Engineer: The target is a CRP/FNR family anaerobic transcriptional regulator from Pseudomonadota: MVVTSCFAERLAKHVPLSDAEKAALARLEENPRKMKRGGMIQRVNDTVTELFVLREGRVMSFVILPDGSRQILRVYFPGDFIGSASTIYSKAPESLVALTDVVVCPFDKHALRRLLEEYPRVAALLFLLSNAERVAMTDRLASLGRTSAKARVASFLLDMFDRLRVTDDSVSDSFDLKLTQEEIGDSIGLTSVHVNRMIRQMEQEGLISRSNGRITLHQMGRLEEIGHYTNRHKDMDLDWLPVG

The starting nanobody is: DVQLVESGGGLVQPGGSLRLSCAASGRTDNIYSIGWFRQAPGKAREFVVAIYSSYYAVDAVSLEGRFTISRDNAKNTVYLQINSLRPEDTAVYYCASLHDTDDDSDDGRNRTVYWGQGTLVTVSS

Predicted starting complex, target first:
Amino acid sequence: MVVTSCFAERLAKHVPLSDAEKAALARLEENPRKMKRGGMIQRVNDTVTELFVLREGRVMSFVILPDGSRQILRVYFPGDFIGSASTIYSKAPESLVALTDVVVCPFDKHALRRLLEEYPRVAALLFLLSNAERVAMTDRLASLGRTSAKARVASFLLDMFDRLRVTDDSVSDSFDLKLTQEEIGDSIGLTSVHVNRMIRQMEQEGLISRSNGRITLHQMGRLEEIGHYTNRHKDMDLDWLPVG
Amino acid sequence: DVQLVESGGGLVQPGGSLRLSCAASGRTDNIYSIGWFRQAPGKAREFVVAIYSSYYAVDAVSLEGRFTISRDNAKNTVYLQINSLRPEDTAVYYCASLHDTDDDSDDGRNRTVYWGQGTLVTVSS
């Protein structure tokens, strides 16, 4: 079932991949592991023995600060490579937990090494995806440091929407949130009460609506203005890469 | 206000087990997280494990799942089960709860923490 590789499908959105490259990426997904919602995939300071491709569901990464506060660092979606930062460390720098029931595909650093040795163009693409992730993280830093609570919520919802759209063409203007307001707050430095207040304001303004756990984005351009948000997926320039 | 009272500490041998209890009384309706910290002699207090929302518990100090947290809502009590005790687990163990405030700022950095008085765990052969 080579066509069902979420990781290859995500990379293929950016550049064409050969059949050999697709098959090599699909080999990372050969040993799927099902985990229930709330299952810990990795704990901070664990010895790093596995990296992951997320096939189904959602995973979050987080750290616990000295006062016990939780900072959610990133939510991962199907097609994402989880643990790229862990590749250079022996101890995990962050914890990973299943936000929903998930299917993760573990592989080790030896499998990654063989992929990089055999397929230099795939190695280049993985490097560029890491750069895209770094830009997303610096956008989050600017949002946390210099934007209002309303701007943070707006940009958070837009980021989730755009990332879900990368591998799901059926997502047009709405998506399943699948996060509590506490989890949103722990991502963007707000209490759950404050998140709820901002969402209610945006509903009253006709910018979004909520129904049965789904968020619908009604005024995309206005939300982008409010959130100071840039869709980084539209701005990628990968034409300079060698053709395979 | 919240009062937290720990119990269950003591002297145990390496490889043994111990169950710590934390009884919470007073205002418990705005808890963001509740869990355990520990402070070994000469070291800073460190996070051990806590419950965040109903679905997630995080153990910051164990690779093997030796620390398990549970909550009995009927008794307003949180438990820490420590198995396969090691000498490096010797510490004063503190129960702590973090509470969101209704007078919030633009972020969650102004949470109020309540601490118990601590219970000593000594692991020695």

How does it sit?

Analyst: The structures and every change in binding are computed, with no measurement to confirm them. Numbering is sequential along each chain. The binder's Y32 in CDR1 hydrogen-bonds to the target's D186 and R70 backbone. Framework F37 and F47, with Y52 in CDR2, cover target I64, D67 and G68, while binder Y56 and V58 lie against target M60, F62, V97 and L99. CDR3 runs along target G189 to R197, and its R111 pairs with target D186.

Engineer: The opening round is S33Y+R109G. Binder S33 in CDR1 grazes target G68, and R109 in CDR3 has no steady partner. Is the target predicted to be held more firmly?

Analyst: Yes, more firmly, as modelled, so this becomes the parent. Y33 packs against G68 and hydrogen-bonds to the target's D67 backbone. G109 brushes target T191 and H194, and CDR3 gains backbone hydrogen bonds while losing a salt bridge. Either the ring's reach or glycine's flexibility could be responsible.

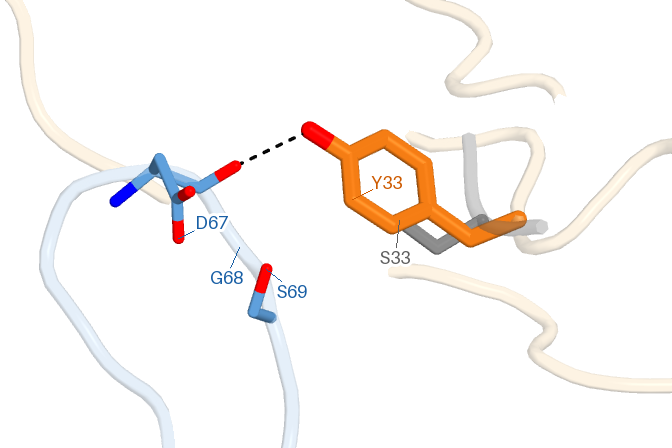
S33Y beside target D67, G68 and S69, with the old side chain gray, the new one orange and target residues blue. Here and below, any dashes link polar atoms that lie close in one sampled model; some don't hold up in repeat predictions, and the text doesn't count them.

Engineer: Is S54D likely to hurt? This CDR2 serine has no lasting contact.

Analyst: No, predicted binding stays about the same, and the parent stands. D54 forms a salt bridge with target R70 but sits near the acidic E182 and E183, so attraction and repulsion may cancel.

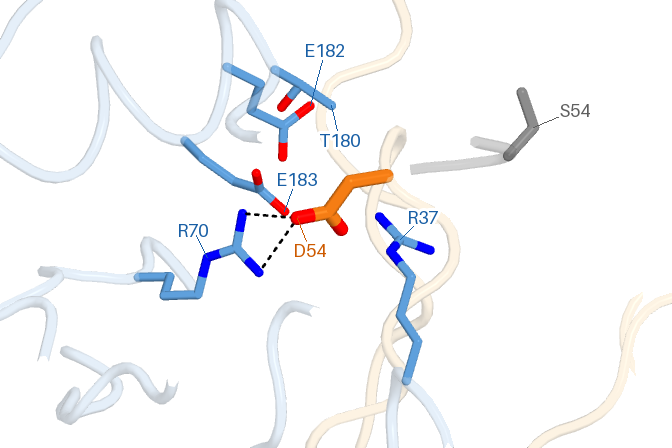
S54D among target R37, R70, E182 and E183.

Engineer: Binder S53 skims target E182, D100 rests on T191, and S105 brushes H194 and R197. How would you classify the effect of S53L+D100P+S105A on predicted binding?

Analyst: Sharply decreased, in the model. L53 packs on E182 and A105 on T191, which P100 hardly reaches. The pose shifts, and binder F37 leaves target D67. Proline may distort CDR3, though it isn't tested alone.

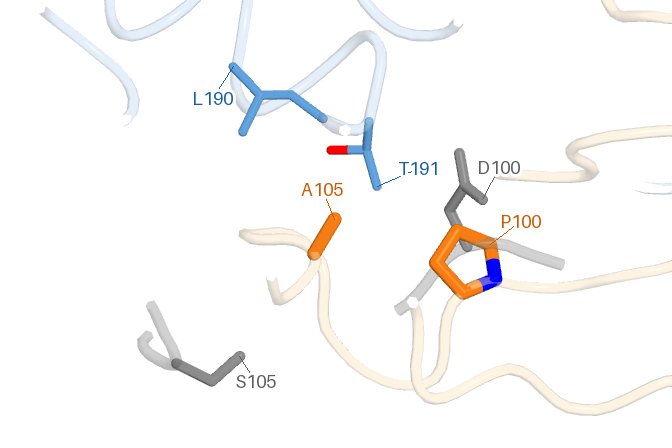
S105A and D100P near target L190 and T191.

Engineer: Is modelled binding impaired by D102G? The CDR3 aspartate lies against target V193 and pairs with R197.

Analyst: No, it's predicted to be preserved, and the parent stays. Glycine loses those contacts, and nearby backbone hydrogen bonds go too. The contacts don't explain why this costs so little.

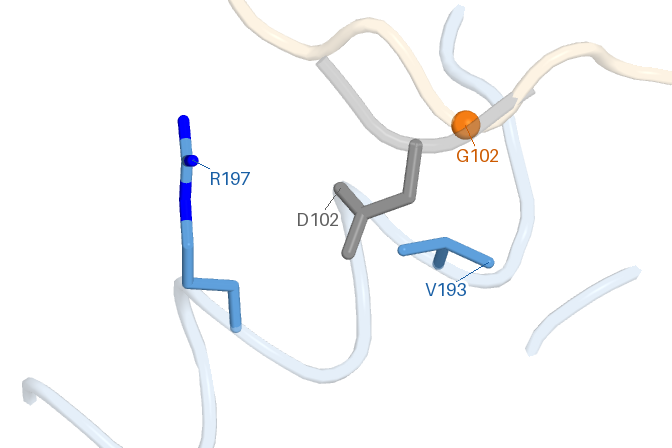
D102G beside target V193 and R197.

Engineer: In CDR2, S53 skims target E182 and Y55 leans on target R37. Is S53R+Y55D predicted to bind more firmly than the parent?

Analyst: No, less firmly, by prediction. R53 bonds to E182 through its backbone without forming a salt bridge, and D55 finds no partner. Losing the ring against R37 may be the cost.

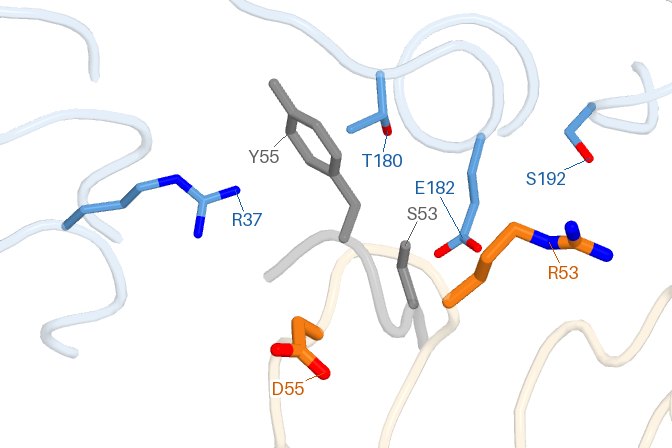
S53R and Y55D near target R37 and E182.

Engineer: Would Y52H+Y56F+L98Y hurt? Binder Y52 packs on target I64 and R70 and bonds to the G68 backbone, Y56 touches R37 in this parent, and L98 in CDR3 grazes S69.

Analyst: Yes, it's expected to hurt. F56 spreads across target M60, V97 and L99, and Y98 bonds to the D67 backbone. H52 keeps R70 and bonds to E182 but gives up I64 and G68, which may outweigh those gains.

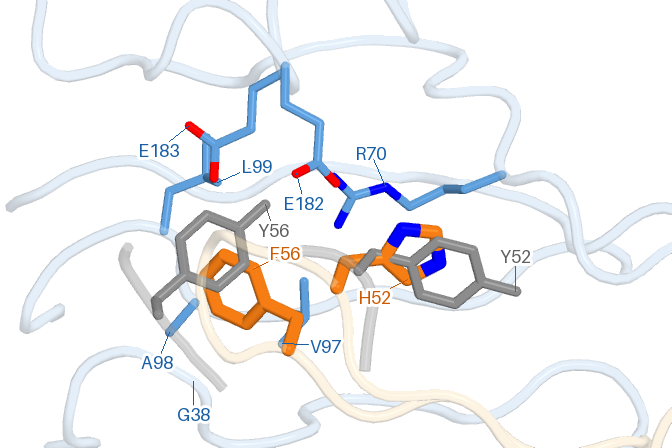
Y56F and Y52H near target R70, V97, L99 and E182.

Engineer: Classify Y32P+Y52F+V58G. Binder Y32 contacts target R70, E182 and D186, Y52 bonds to G68, and V58 has no steady contact here.

Analyst: Predicted binding is greatly decreased. P32 retains only E182, F52 packs but lacks the hydroxyl for G68, and G58 touches nothing. The pose shifts, suggesting that the tyrosines' hydrogen bonds help position the binder.

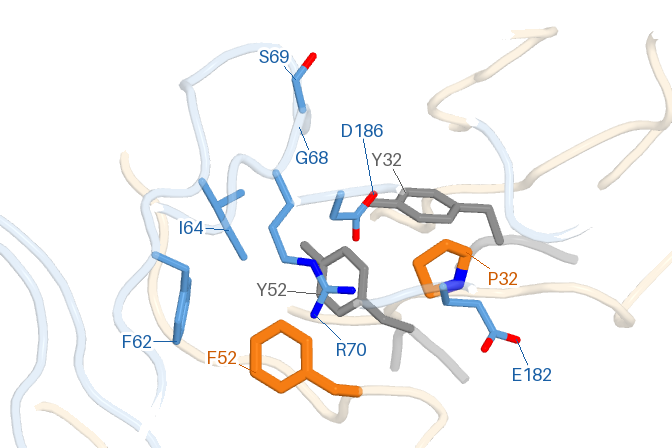
Y52F and Y32P near target G68, R70, E182 and D186.

Engineer: Is computed binding impaired by Y55G+R111N? Binder Y55 leans on target R37, and R111 pairs with D186.

Analyst: Yes, severely, in the prediction. G55 makes no contact, and the shorter, neutral N111 only grazes target T191. New contacts elsewhere apparently cannot replace the ring and the salt bridge.

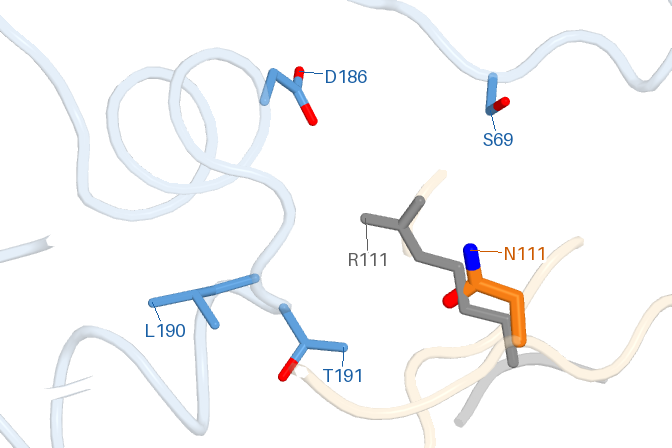
R111N near target D186 and T191.

Engineer: Binder L98 only just reaches target S69. Is L98R expected to give a firmer hold?

Analyst: Yes, the modelled hold is firmer, making this the parent. R98 forms a salt bridge with target D67 and hydrogen-bonds to its backbone and to S69. A long, positive side chain seems to suit this acidic loop.

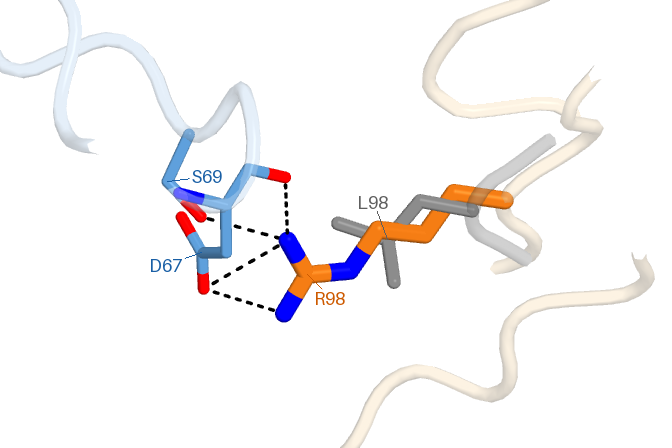
L98R beside target D67 and S69.

Engineer: Is S105D likely to hurt? The CDR3 serine lightly touches target H194.

Analyst: No, the predicted interaction is about the same, so the parent is kept. D105 bonds to H194 through its backbone, so the new charge probably adds little.

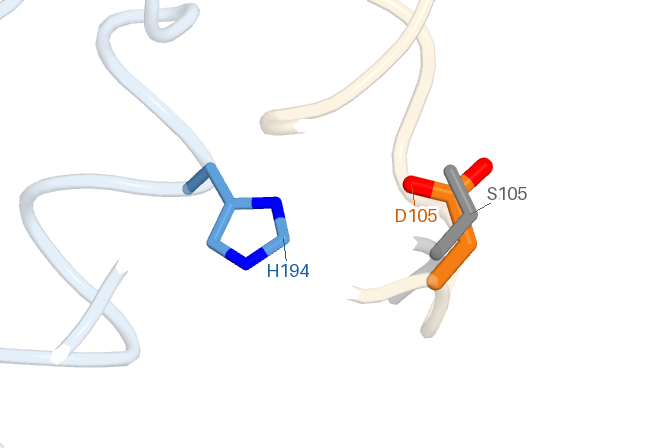
S105D beside target H194.

Engineer: Classify Y33A+Y55G+Y56I. Binder Y33 holds target D67 and G68, and Y55 touches R37. Y56 now covers G38, M60, V97 and L99, with hydrogen bonds to E183 and the A98 and L99 backbone.

Analyst: Decreased, as computed. A33 and G55 lose contact, and I56 packs only on R37 and V97. Removing these rings together probably strips away too much surface.

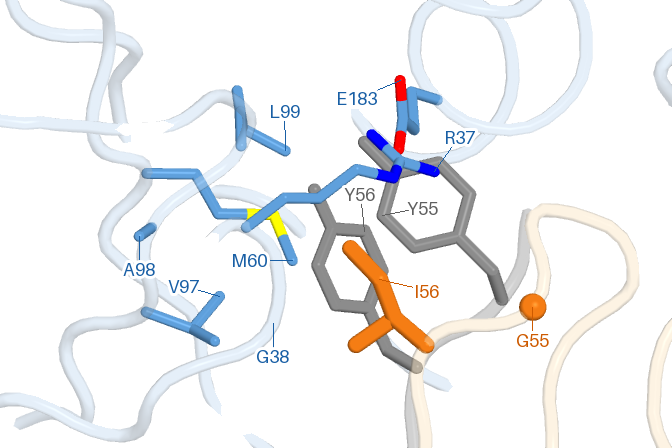
Y56I and Y55G near target R37, M60, V97 and L99.

Engineer: Does Y52P+D59Y+G108E impair modelled binding? Binder Y52 holds target I64, G68 and R70, D59 in CDR2 pairs with R43, and G108 in CDR3 bonds through its backbone to T191 and H194.

Analyst: Yes, the predicted loss is large. P52 merely brushes target E182, and Y59 has no partner. E108 gains a salt bridge with target R152 but loses the backbone bonds. Any of these losses could matter.

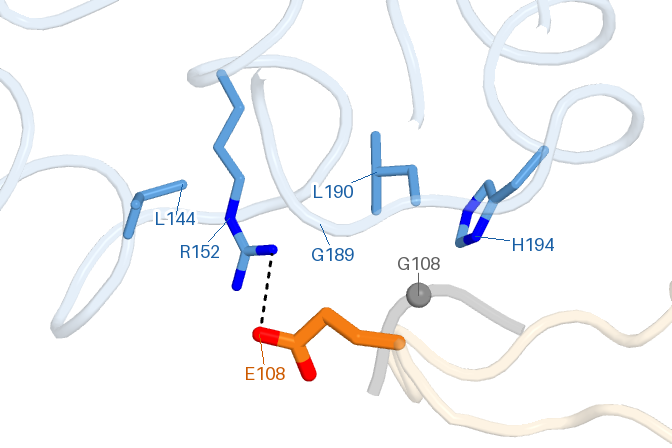
G108E near target R152, G189 and H194.

Engineer: Is I34M+S54D+Y56I predicted to bind more firmly? Binder I34 in CDR1 has no target contact, S54 now bonds to target R70 and E182, and Y56 covers the patch around V97.

Analyst: Yes, more firmly by prediction, and it becomes the parent. M34 stays off the target. D54 pairs with R70 and makes a backbone bond to R37, while I56 packs on M60, V97 and L99, plausibly a good nonpolar match. S54D alone was neutral earlier and Y56I was part of a losing set, so credit can't be assigned.

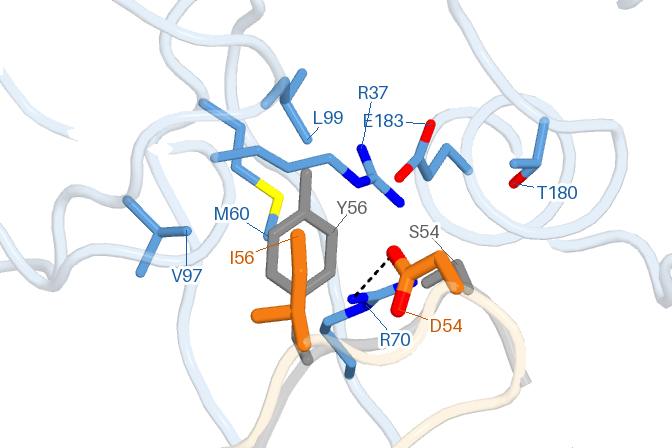
Y56I and S54D near target R37, M60, R70, V97 and L99.

Engineer: Would I56L+D104W hurt? Binder I56 sits on target M60, V97 and L99, and D104 in CDR3 pairs with R197.

Analyst: Yes, the model says it likely does. L56 only skims the patch, and W104 hardly reaches R197. Leucine's different branching, the lost charge, or both may be responsible.

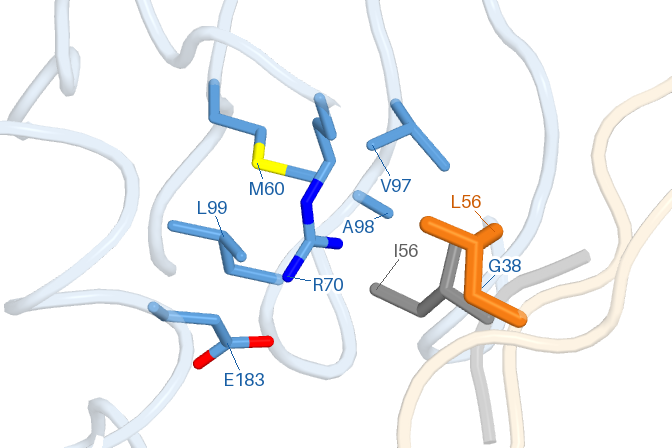
I56L near target M60, V97 and L99.

Engineer: Classify I31V+D54E+G108I. Binder I31 in CDR1 has no steady contact, D54 pairs with target R70, and G108 bonds to T191 and H194.

Analyst: Expected binding is decreased. V31 brushes target E182, and E54 loses its partners despite keeping the charge. I108 packs on target G189, L190 and T191 without the backbone bonds, so a side chain here may prevent the loop's close approach.

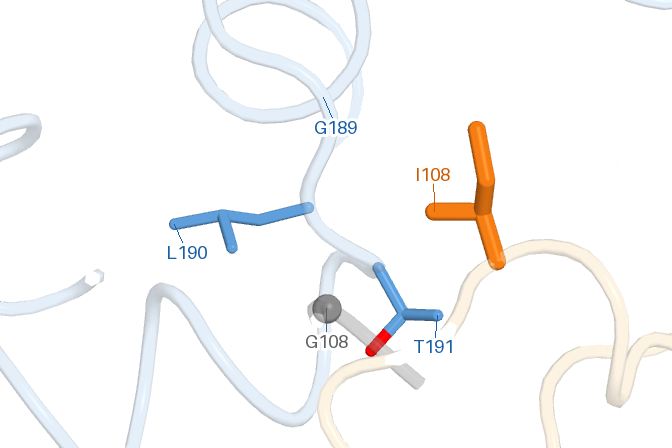
G108I against target G189, L190 and T191.

Engineer: Is computed binding impaired by D100Y? This CDR3 aspartate packs on target T191 and bonds to the S192 backbone.

Analyst: Yes, heavily, according to the prediction. Y100 keeps T191 and bonds to target E182, but the S192 bond disappears and binder R111 leaves T191. A small acid probably suits the backbone at the start of this helix, a role the earlier proline couldn't fill either.

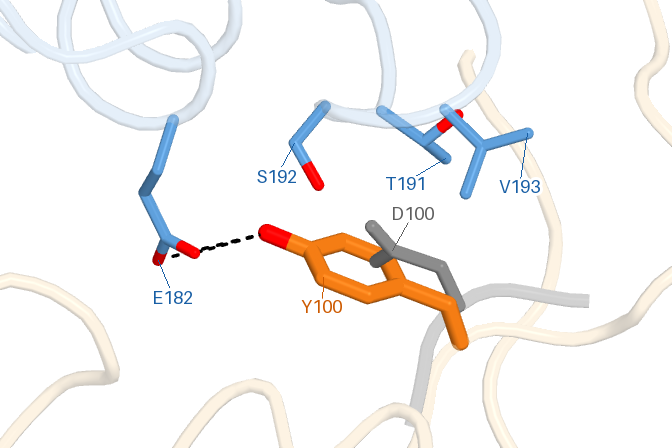
D100Y near target E182, T191, S192 and V193.

Engineer: Does I31T+V58L+T101I strengthen the modelled hold? Binder V58 packs on target F62 and I64 in this parent, while I31 and CDR3's T101 have no lasting contacts.

Analyst: Yes, it's predicted to be firmer and is carried forward. L58 keeps both contacts and extends to target R70, while T31 grazes E182 and I101 grazes V193. Fuller packing by leucine is a plausible reason, though it isn't isolated.

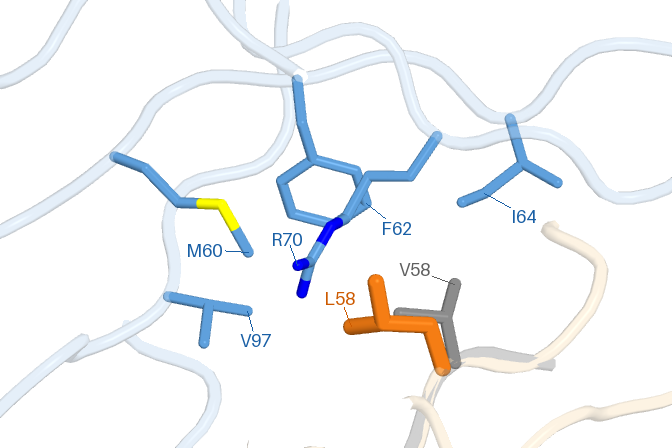
V58L against target F62, I64 and R70.

Engineer: Which design comes out best overall?

Analyst: That one, with far better predicted binding than the start and a confidently modelled interface. It carries I31T+S33Y+I34M+S54D+Y56I+V58L+L98R+T101I+R109G, giving: DVQLVESGGGLVQPGGSLRLSCAASGRTDNTYYMGWFRQAPGKAREFVVAIYSDYIALDAVSLEGRFTISRDNAKNTVYLQINSLRPEDTAVYYCASRHDIDDDSDDGGNRTVYWGQGTLVTVSS

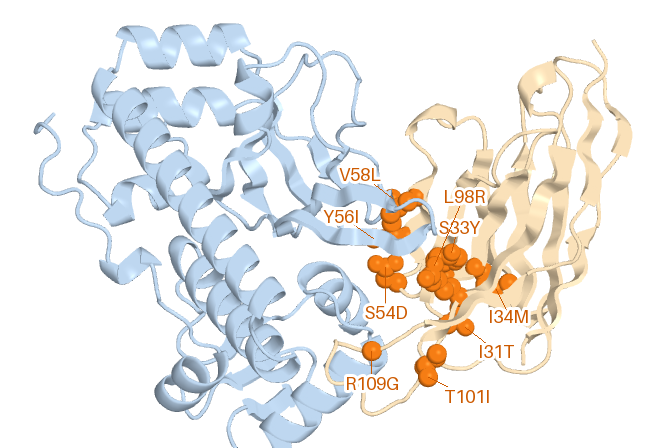
The final complex, with the target pale blue, the binder pale orange and side chains that differ from the start as orange spheres.

Engineer: What does this target want from a binder?

Analyst: The predictions favor tyrosines at binder positions 32, 33 and 52, hydrogen-bonding to the target backbone from D67 to R70, and arginines at 98 and 111, facing target D67 and D186. They favor nonpolar side chains such as I56 and L58 over target F62, I64, V97 and L99, with aspartate at 100 and glycine at 108 fitting closely around target T191.

They disfavor bulk at binder 100 or 108, and every set that replaces Y52 or Y55 or introduces proline fares worse. Only L98R and D100Y shift the outcome as lone substitutions, so the other preferences are less certain. Charge alone is a poor guide: adding an acid at 54 or 105, or removing one at 102, barely changes predicted binding.